# Side-chain substitutions in a minibinder against an ascidian EF-hand protein

The site considered here, on an EF-hand domain-containing protein from Ascidiacea, poses a problem of mixed chemistry. Methionines and other nonpolar residues lie among acidic side chains and loops with exposed backbone groups. A binder must cover the greasy surface without leaving its polar neighbours deprived of both water and partners.

The target sequence, possibly one domain of the protein, is: MKLSPKEEKEFNECFEMFDEEDVGEIPVSDLNRIMSLLGWDPTQSEIEQVIRAAKLRPRGQMKRSEFMNLMEIWCSENKEKHSEEDLAKAFKVFDKDGSGYIEWEELKYVMQGTGEPLTDEEVSAMMKEADKDGDGRIDYQEFVAMMRGDCTAFL

The starting design, a helical minibinder of 66 residues, is: SIRVTPEEERILYYMYAWRLRALTKMPLTDEEVERRGQRIIGIAARYSPELAEELRRAFRFFARRR

Co-folded model of the target and the binder:
Amino acid sequence: MKLSPKEEKEFNECFEMFDEEDVGEIPVSDLNRIMSLLGWDPTQSEIEQVIRAAKLRPRGQMKRSEFMNLMEIWCSENKEKHSEEDLAKAFKVFDKDGSGYIEWEELKYVMQGTGEPLTDEEVSAMMKEADKDGDGRIDYQEFVAMMRGDCTAFL
Amino acid sequence: SIRVTPEEERILYYMYAWRLRALTKMPLTDEEVERRGQRIIGIAARYSPELAEELRRAFRFFARRR
Repeated sequence: MKLSPKEEKEFNECFEMFDEEDVGEIPVSDLNRIMSLLGWDPTQSEIEQVIRAAKLRPRGQMKRSEFMNLMEIWCSENKEKHSEEDLAKAFKVFDKDGSGYIEWEELKYVMQGTGEPLTDEEVSAMMKEADKDGDGRIDYQEFVAMMRGDCTAFL
Repeated sequence: SIRVTPEEERILYYMYAWRLRALTKMPLTDEEVERRGQRIIGIAARYSPELAEELRRAFRFFARRR
């Protein structure tokens, strides 16, 4: 799965930050620091797995292209957790009447199942986060965009 | 803990993750966001410790990008 333009920009900027002398490569051992800066908290096992998948040496260096490839692998694995099938099933939980939309009342009702009632303010904040076109309803495309996002906004 | 199927756990993940992401966008202090977020994650832990850990990682992402 290809990186989005936003992801490419952020990851390239991050590489440049760690390549302070502009030599074109950085230590693979910097990945823990890099991923923490980008907001992740990967386990050592997760770091080792992605290094292996990218065919890099843990004590070696990586060029910008190798770092970008590693990040593509990493983000693809996380985005695949949110398959179209799973997202469609989740949307159906919210869209009880099959209208193709989630409205404020449906969201409040469904979220009661999380064990603690939401305030009206909280429900409205959830609507605002997902309702990109401001029509007061959330369609499937808006739901998917919110749940998948780019890798840096991932669930 | 309350027993759930893998499919049910995935749906719960989306429900809680959406709630946590929205929380980080509300006009609250960082301290209040953290307090409310940990409470929400604690409720989710009733279903599974794996769900709670996954939500904790997601919440850290959302909070850092406020």

All structures and binding outcomes here come from computed predictions of the interface, not from measurement.

## p.Phe62Leu

Predicted affinity rises over the starting design with p.Phe62Leu, in helix 3. The phenylalanine rests against target Phe154 and Leu155, whereas leucine finds no lasting partner. Elsewhere, binder Arg21 gains packing against target Met146, but other contacts disappear, so the improvement has no clear structural explanation. This design becomes the running best.

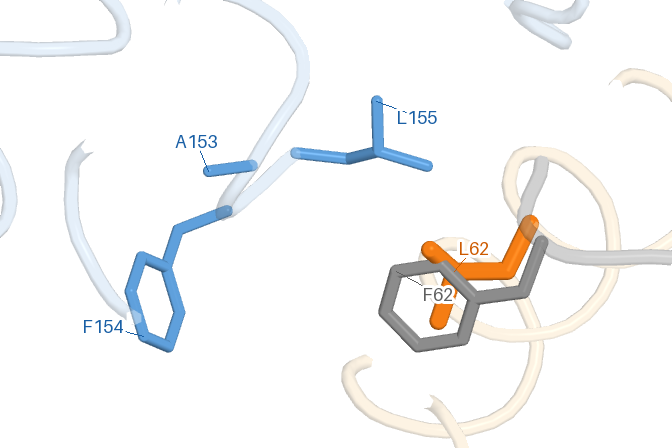
The p.Phe62Leu site beside target Ala153, Phe154 and Leu155, with the old side chain gray, the new one orange and target residues blue. These views use one predicted model apiece and draw its polar contacts as dashes; the text counts only contacts that most of the models share.

## p.Ala17Tyr, p.Ile41Val and p.Phe61Arg

The design combining p.Ala17Tyr, p.Ile41Val and p.Phe61Arg ranks higher. In helix 1, Tyr17 reaches target Met147, which alanine does not; position 41, in helix 2, stays out of contact. In helix 3, Arg61 preserves packing against target Gly39 and Trp40 and adds hydrogen bonds, impossible for a phenyl ring, to the backbone of Asp150, Cys151 and Thr152. No substitution can be credited alone, and all three are carried forward.

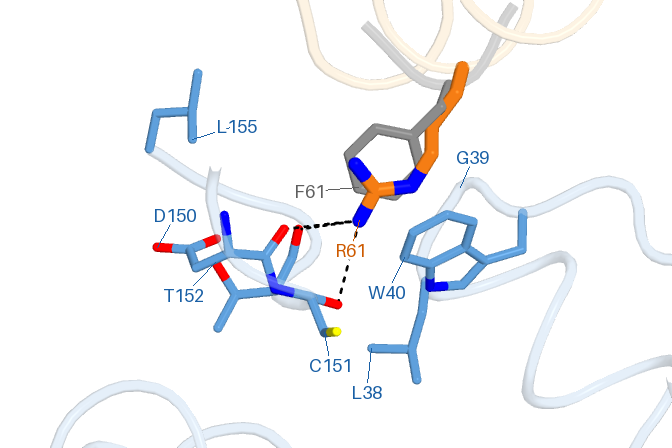
The p.Phe61Arg site, with target residues including Gly39, Trp40, Asp150, Cys151 and Thr152.

## p.Ala22Arg

With p.Ala22Arg, predicted affinity falls sharply. The alanine methyl on helix 1 sits against target Ala125 and Met126, whereas the arginine variant cannot be placed reliably. A long, charged side chain probably lacks room here, and alanine stays.

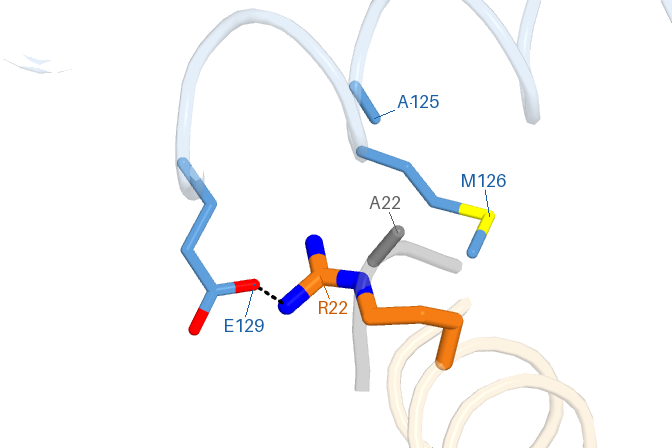
The p.Ala22Arg site beside target Ala125, Met126 and Glu129.

## p.Glu8Gln

The substitution p.Glu8Gln leaves the ranking essentially unchanged. Neither side chain at this helix 1 position consistently engages the target, which suggests that its charge matters little. The running best keeps glutamate.

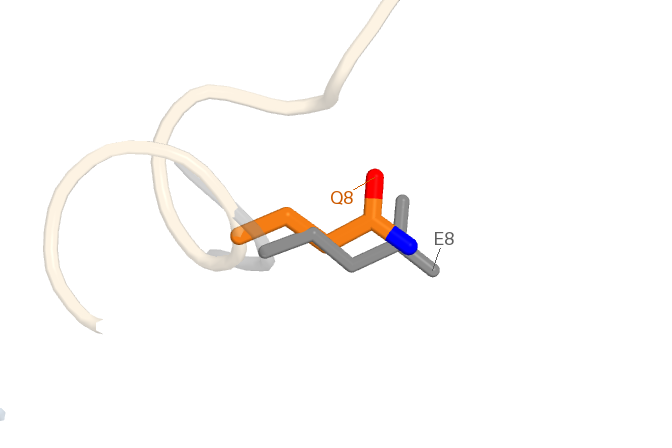
The p.Glu8Gln site, with no target residue near enough to draw.

## p.Ile11Leu, p.Arg19Asn and p.Arg60Asn

Together, p.Ile11Leu, p.Arg19Asn and p.Arg60Asn rank far lower and are discarded. In the running best, Ile11 meets target Ala90 and Val93, Arg19 pairs with target Glu116 and Glu122, and Arg60 with target Asp41. The variant has no dependable pose. Asparagine lacks the reach and charge for those salt bridges, a plausible but unisolated cause.

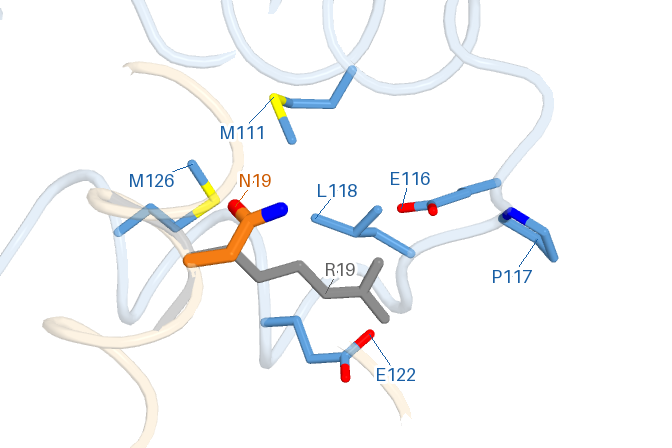
The p.Arg19Asn site, with the variant overlaid on the earlier pose near target Glu116, Leu118 and Glu122.

## p.Tyr47Val

Predicted affinity holds about level with p.Tyr47Val, in helix 2. Tyrosine hydrogen-bonds to the backbone of target Thr114, while valine makes no persistent contact. The bond appears dispensable, though the substitution is not adopted.

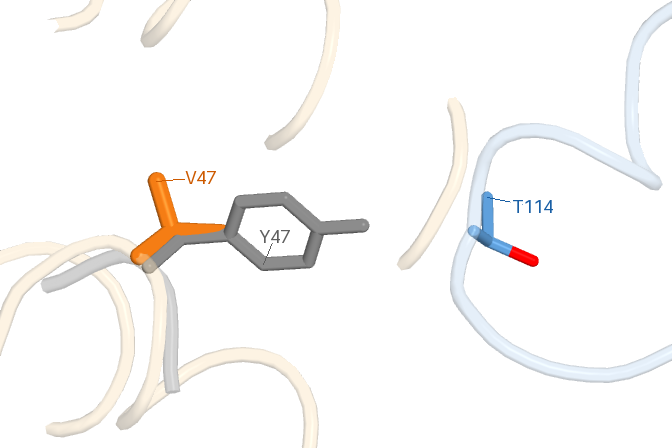
The p.Tyr47Val site beside target Thr114.

## p.Tyr13Ser, p.Tyr14Gln and p.Arg57Tyr

A large fall in predicted affinity follows p.Tyr13Ser, p.Tyr14Gln and p.Arg57Tyr. Both original tyrosines touch target His82, and binder Tyr14 also covers target Asp86, Leu87, Ala90 and Met147. In the variant's shifted pose, Ser13 is unengaged and Gln14 meets target Gly39 and Met147. Binder Tyr57 lies against target Arg33, giving up arginine's salt bridge to target Glu46. Lost aromatic surface and lost charge may both contribute, and nothing is retained.

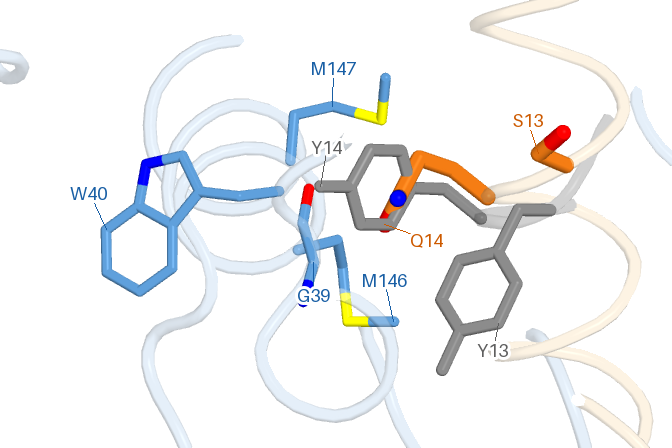
The p.Tyr14Gln and p.Tyr13Ser sites, with the old binder overlaid on the new pose near target Gly39, Trp40, Met146 and Met147.

## p.Ile11Leu, p.Tyr14Phe and p.Tyr17Ile

The design with p.Ile11Leu, p.Tyr14Phe and p.Tyr17Ile ranks lower and is set aside. All three helix 1 positions keep their packing partners, but phenylalanine, lacking a hydroxyl, loses the hydrogen bond to target His82. That loss could explain the decline, as could altered fit at the other two positions.

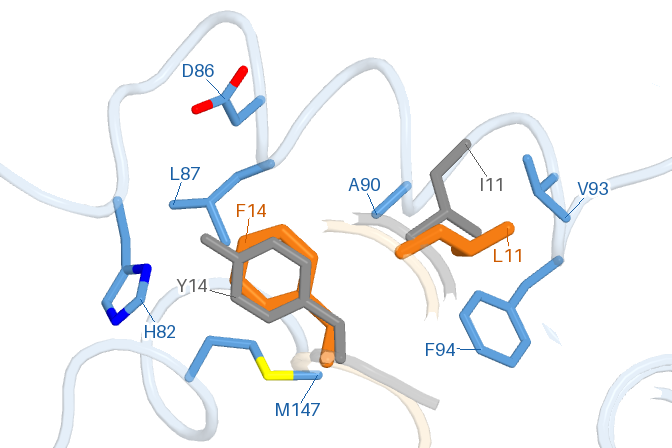
The p.Tyr14Phe and p.Ile11Leu sites, with target residues including His82, Ala90, Val93 and Met147.

## p.Met26Leu

Little changes in rank with p.Met26Leu. Either residue in this binder loop leans on target Ala125, so the two nonpolar side chains seem interchangeable. Methionine remains.

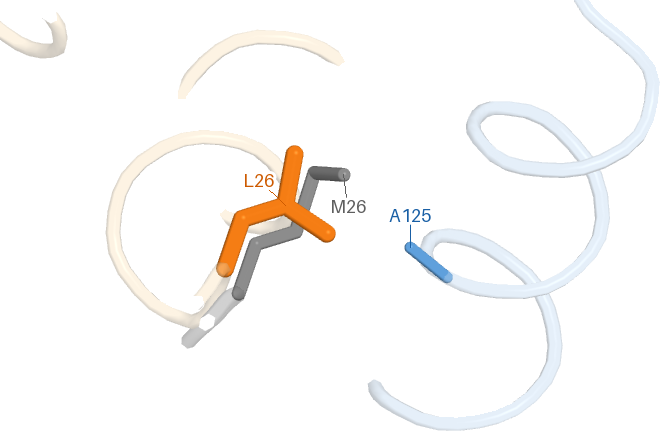
The p.Met26Leu site beside target Ala125.

## p.Ala22Gln

The p.Ala22Gln design ranks far lower and is rejected. Alanine's fit against target Ala125 and Met126 gives way to a complex that cannot be modelled with confidence. Because glutamine is neutral, size is a likelier explanation than charge for both this result and that with arginine.

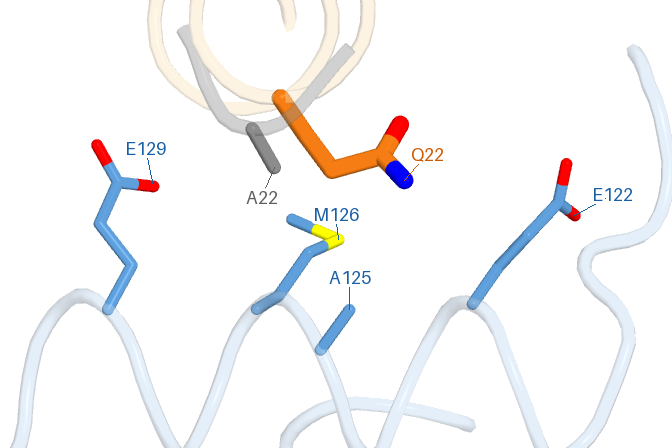
The p.Ala22Gln site among target Glu122, Ala125, Met126 and Glu129.

## p.Thr24Val

With p.Thr24Val, in helix 1, predicted affinity rises. Threonine has no regular target partner, and valine, with a methyl in place of the hydroxyl, only grazes target Leu155. Binder Leu62 and Arg19 gain packing against target Leu155 and Met111 respectively, while binder Arg61 loses its bonds to target Cys151 and Thr152. The benefit may therefore be indirect. This design becomes the running best.

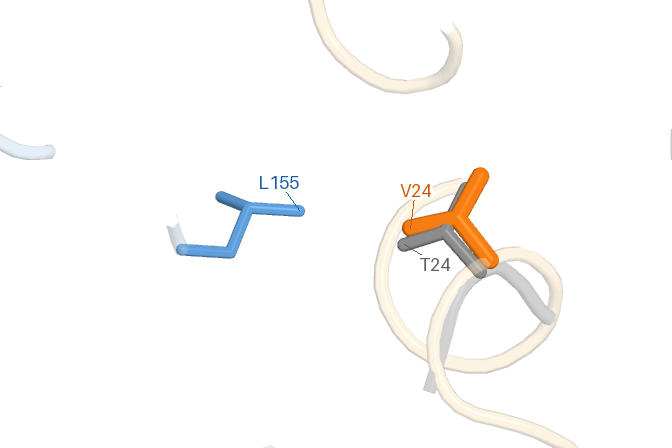
The p.Thr24Val site beside target Leu155.

## p.Glu7Leu, p.Arg10Glu and p.Ala22Asn

Predicted affinity falls steeply with p.Glu7Leu, p.Arg10Glu and p.Ala22Asn. The binder moves, losing the salt bridge from position 7 to target Lys89 and the hydrogen bond from position 10 to target His82. Binder Asn22 bonds to target Glu129 but leaves Ala125. Crowding at position 22 would fit the earlier results, although the charge changes cannot be separated from it. None is kept.

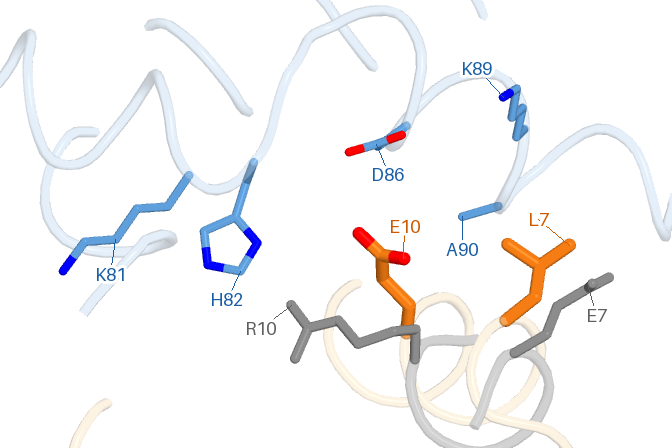
The p.Arg10Glu and p.Glu7Leu sites, with target residues including His82, Asp86, Lys89 and Ala90.

## p.Met15Leu, p.Ala22His and p.Arg39His

The combination of p.Met15Leu, p.Ala22His and p.Arg39His ranks much lower and is dropped. Binder Leu15 keeps methionine's partners, and His22 still meets target Ala125 and Met126, but His39 in helix 2 loses the salt bridge to target Glu116. Nearby binder residues Arg21, Lys25 and Met26 also lose contacts, suggesting that a ring at position 22 fits only at its neighbours' expense.

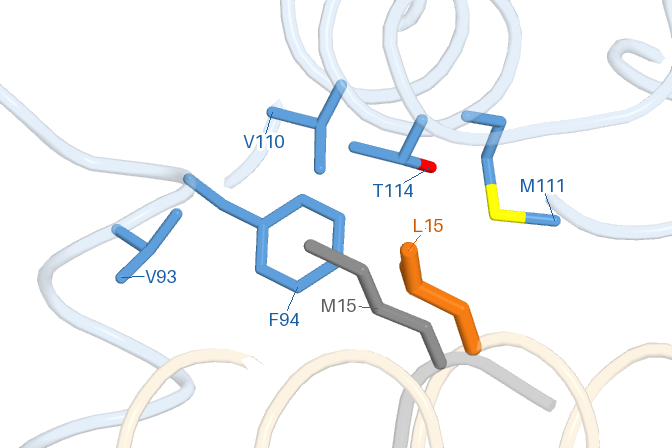
The p.Met15Leu site among target Val93, Phe94, Val110, Met111 and Thr114.

## p.Arg10Ile, p.Tyr13Arg and p.Arg65Pro

Introducing p.Arg10Ile, p.Tyr13Arg and p.Arg65Pro brings a large fall in predicted affinity. The pose changes, and binder positions 10 and 13 leave target His82. Binder Arg65 pairs with target Asp150, bonds to the Thr152 backbone and lies along Ala153 to Leu155; proline does none of this and may also distort the end of helix 3. The causes remain entangled, and the running best stands.

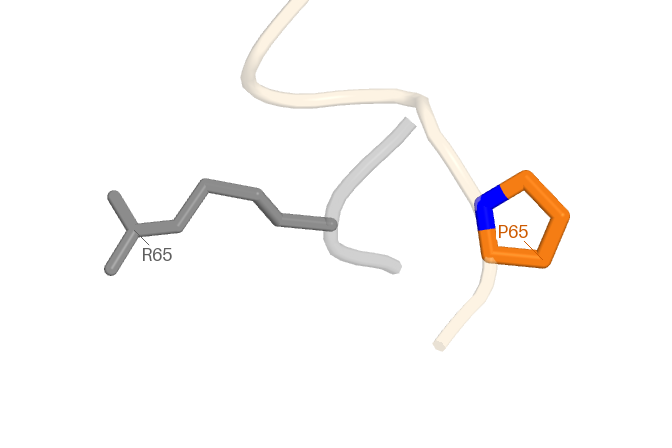
The p.Arg65Pro site, with the old binder overlaid on the new pose and no target residue near enough to draw.

## p.Glu7Tyr, p.Leu12Met and p.Arg65Leu

With p.Glu7Tyr, p.Leu12Met and p.Arg65Leu, the design ranks lower. Binder Tyr7 still touches target Lys89, Met12 loses a marginal contact with target Thr114, and Leu65 settles against target Gly39 and Ala153. The salt bridges to target Lys89 and Asp150 are gone, and packing apparently does not compensate. The set is not adopted.

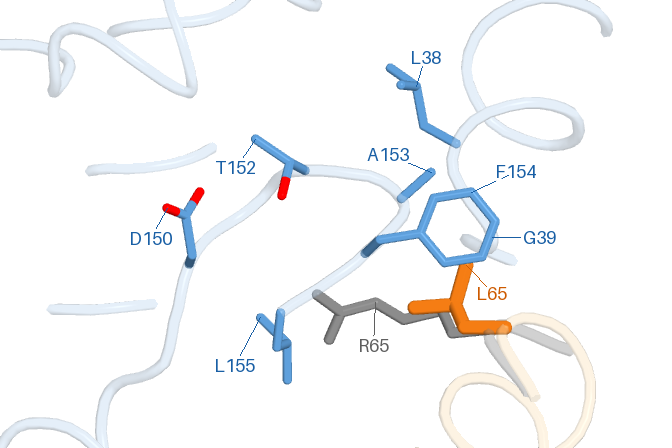
The p.Arg65Leu site, with target residues including Gly39, Asp150 and Ala153.

## p.Arg64Ala

Predicted affinity falls with p.Arg64Ala. From helix 3, arginine donates hydrogen bonds to the backbone of target Ser36 and Trp40, which a methyl group cannot do. New bonds from binder Arg61 and Arg65 seem insufficient to replace them, so Arg64 stays.

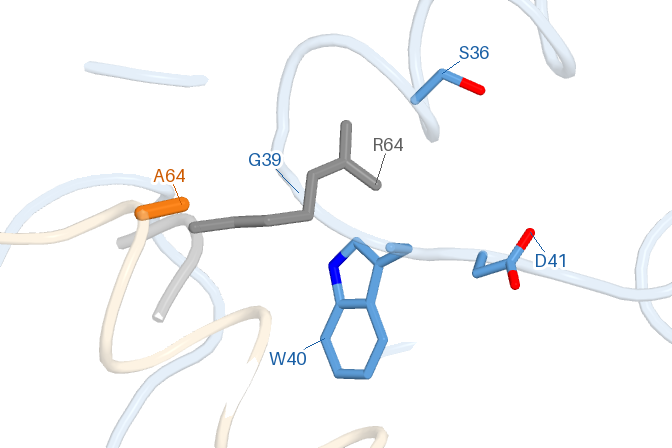
The p.Arg64Ala site beside target Ser36, Gly39, Trp40 and Asp41.

## p.Arg36Met

The helix 2 substitution p.Arg36Met ranks far lower. Both side chains merely brush target Glu122, so local contacts do not explain the size of the effect. Positive charge near this acidic surface may matter, or arginine may support the binder's fold. Arginine is retained.

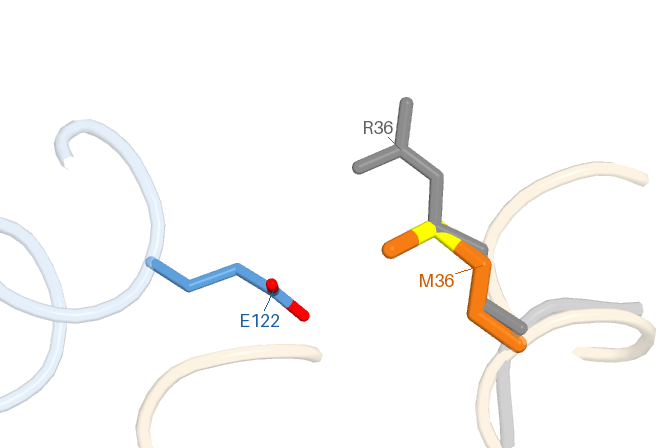
The p.Arg36Met site beside target Glu122.

## p.Arg21Lys

A fall in predicted affinity accompanies p.Arg21Lys, in helix 1. Lysine preserves the salt bridge to target Glu129 and the backbone bond to Met146, but loses packing against that methionine. The broad guanidinium group probably supplies shape as well as charge, and the running best keeps it.

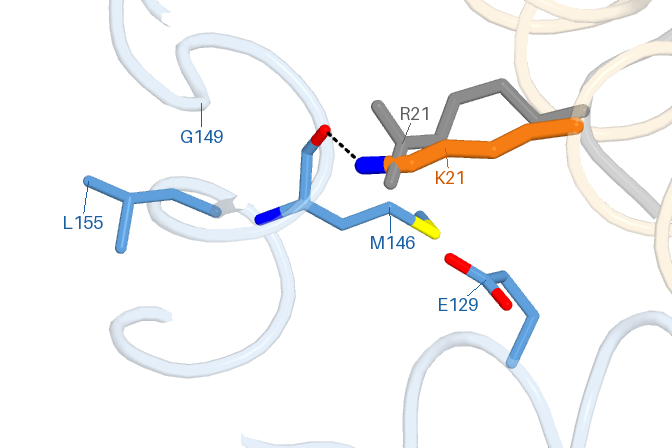
The p.Arg21Lys site among target Glu129, Met146, Gly149 and Leu155.

## p.Ile11Glu

The design carrying p.Ile11Glu ranks lower and is not kept. Isoleucine spans target Ala90 and Val93, whereas glutamate touches only Val93. Placing a carboxylate on this nonpolar patch probably adds a desolvation cost to the lost packing.

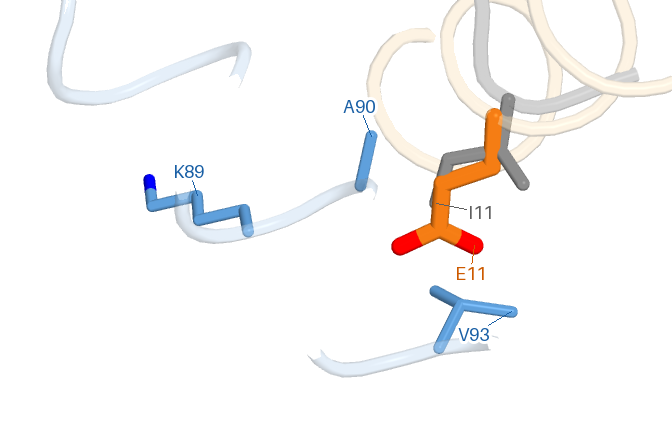
The p.Ile11Glu site beside target Lys89, Ala90 and Val93.

## The resulting design and its interface

The best design overall carries p.Ala17Tyr, p.Thr24Val, p.Ile41Val, p.Phe61Arg and p.Phe62Leu. It ranks far higher than the start, and its interface is predicted with confidence.

Its sequence is: SIRVTPEEERILYYMYYWRLRALVKMPLTDEEVERRGQRIVGIAARYSPELAEELRRAFRRLARRR

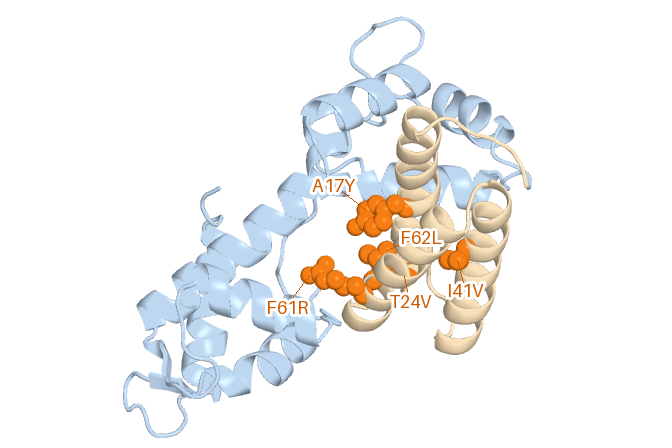
The whole final complex, with the target pale blue, the binder pale orange and side chains that differ from the start as orange spheres.

The predictions favor a nonpolar face on binder helix 1. Its centre is Trp18, never substituted here, which sits in a target pocket lined by residues including Phe94, Met126, Phe143 and Met147. Around it, the favored binder has hydrophobic residues at 11 and 15, tyrosine at 14 and valine at 24. Tyr17 and Arg61 are supported only as part of a joint change. Position 22 is best kept small, since every design enlarging it ranks far lower.

At the polar margin, the predictions favor binder arginines at 21, for charge and packing, at 64, for backbone hydrogen bonds, and at 36, for reasons that remain unclear. Combined substitutions also suggest preserving Glu7 and the arginines at 10, 19, 39, 57, 60 and 65, while positions 8, 26 and 47 tolerate the changes tried. The changes to avoid, on this computed evidence, are bulk at position 22, negative charge at position 11 and removal of the arginines that face the target's carboxylates and exposed backbone.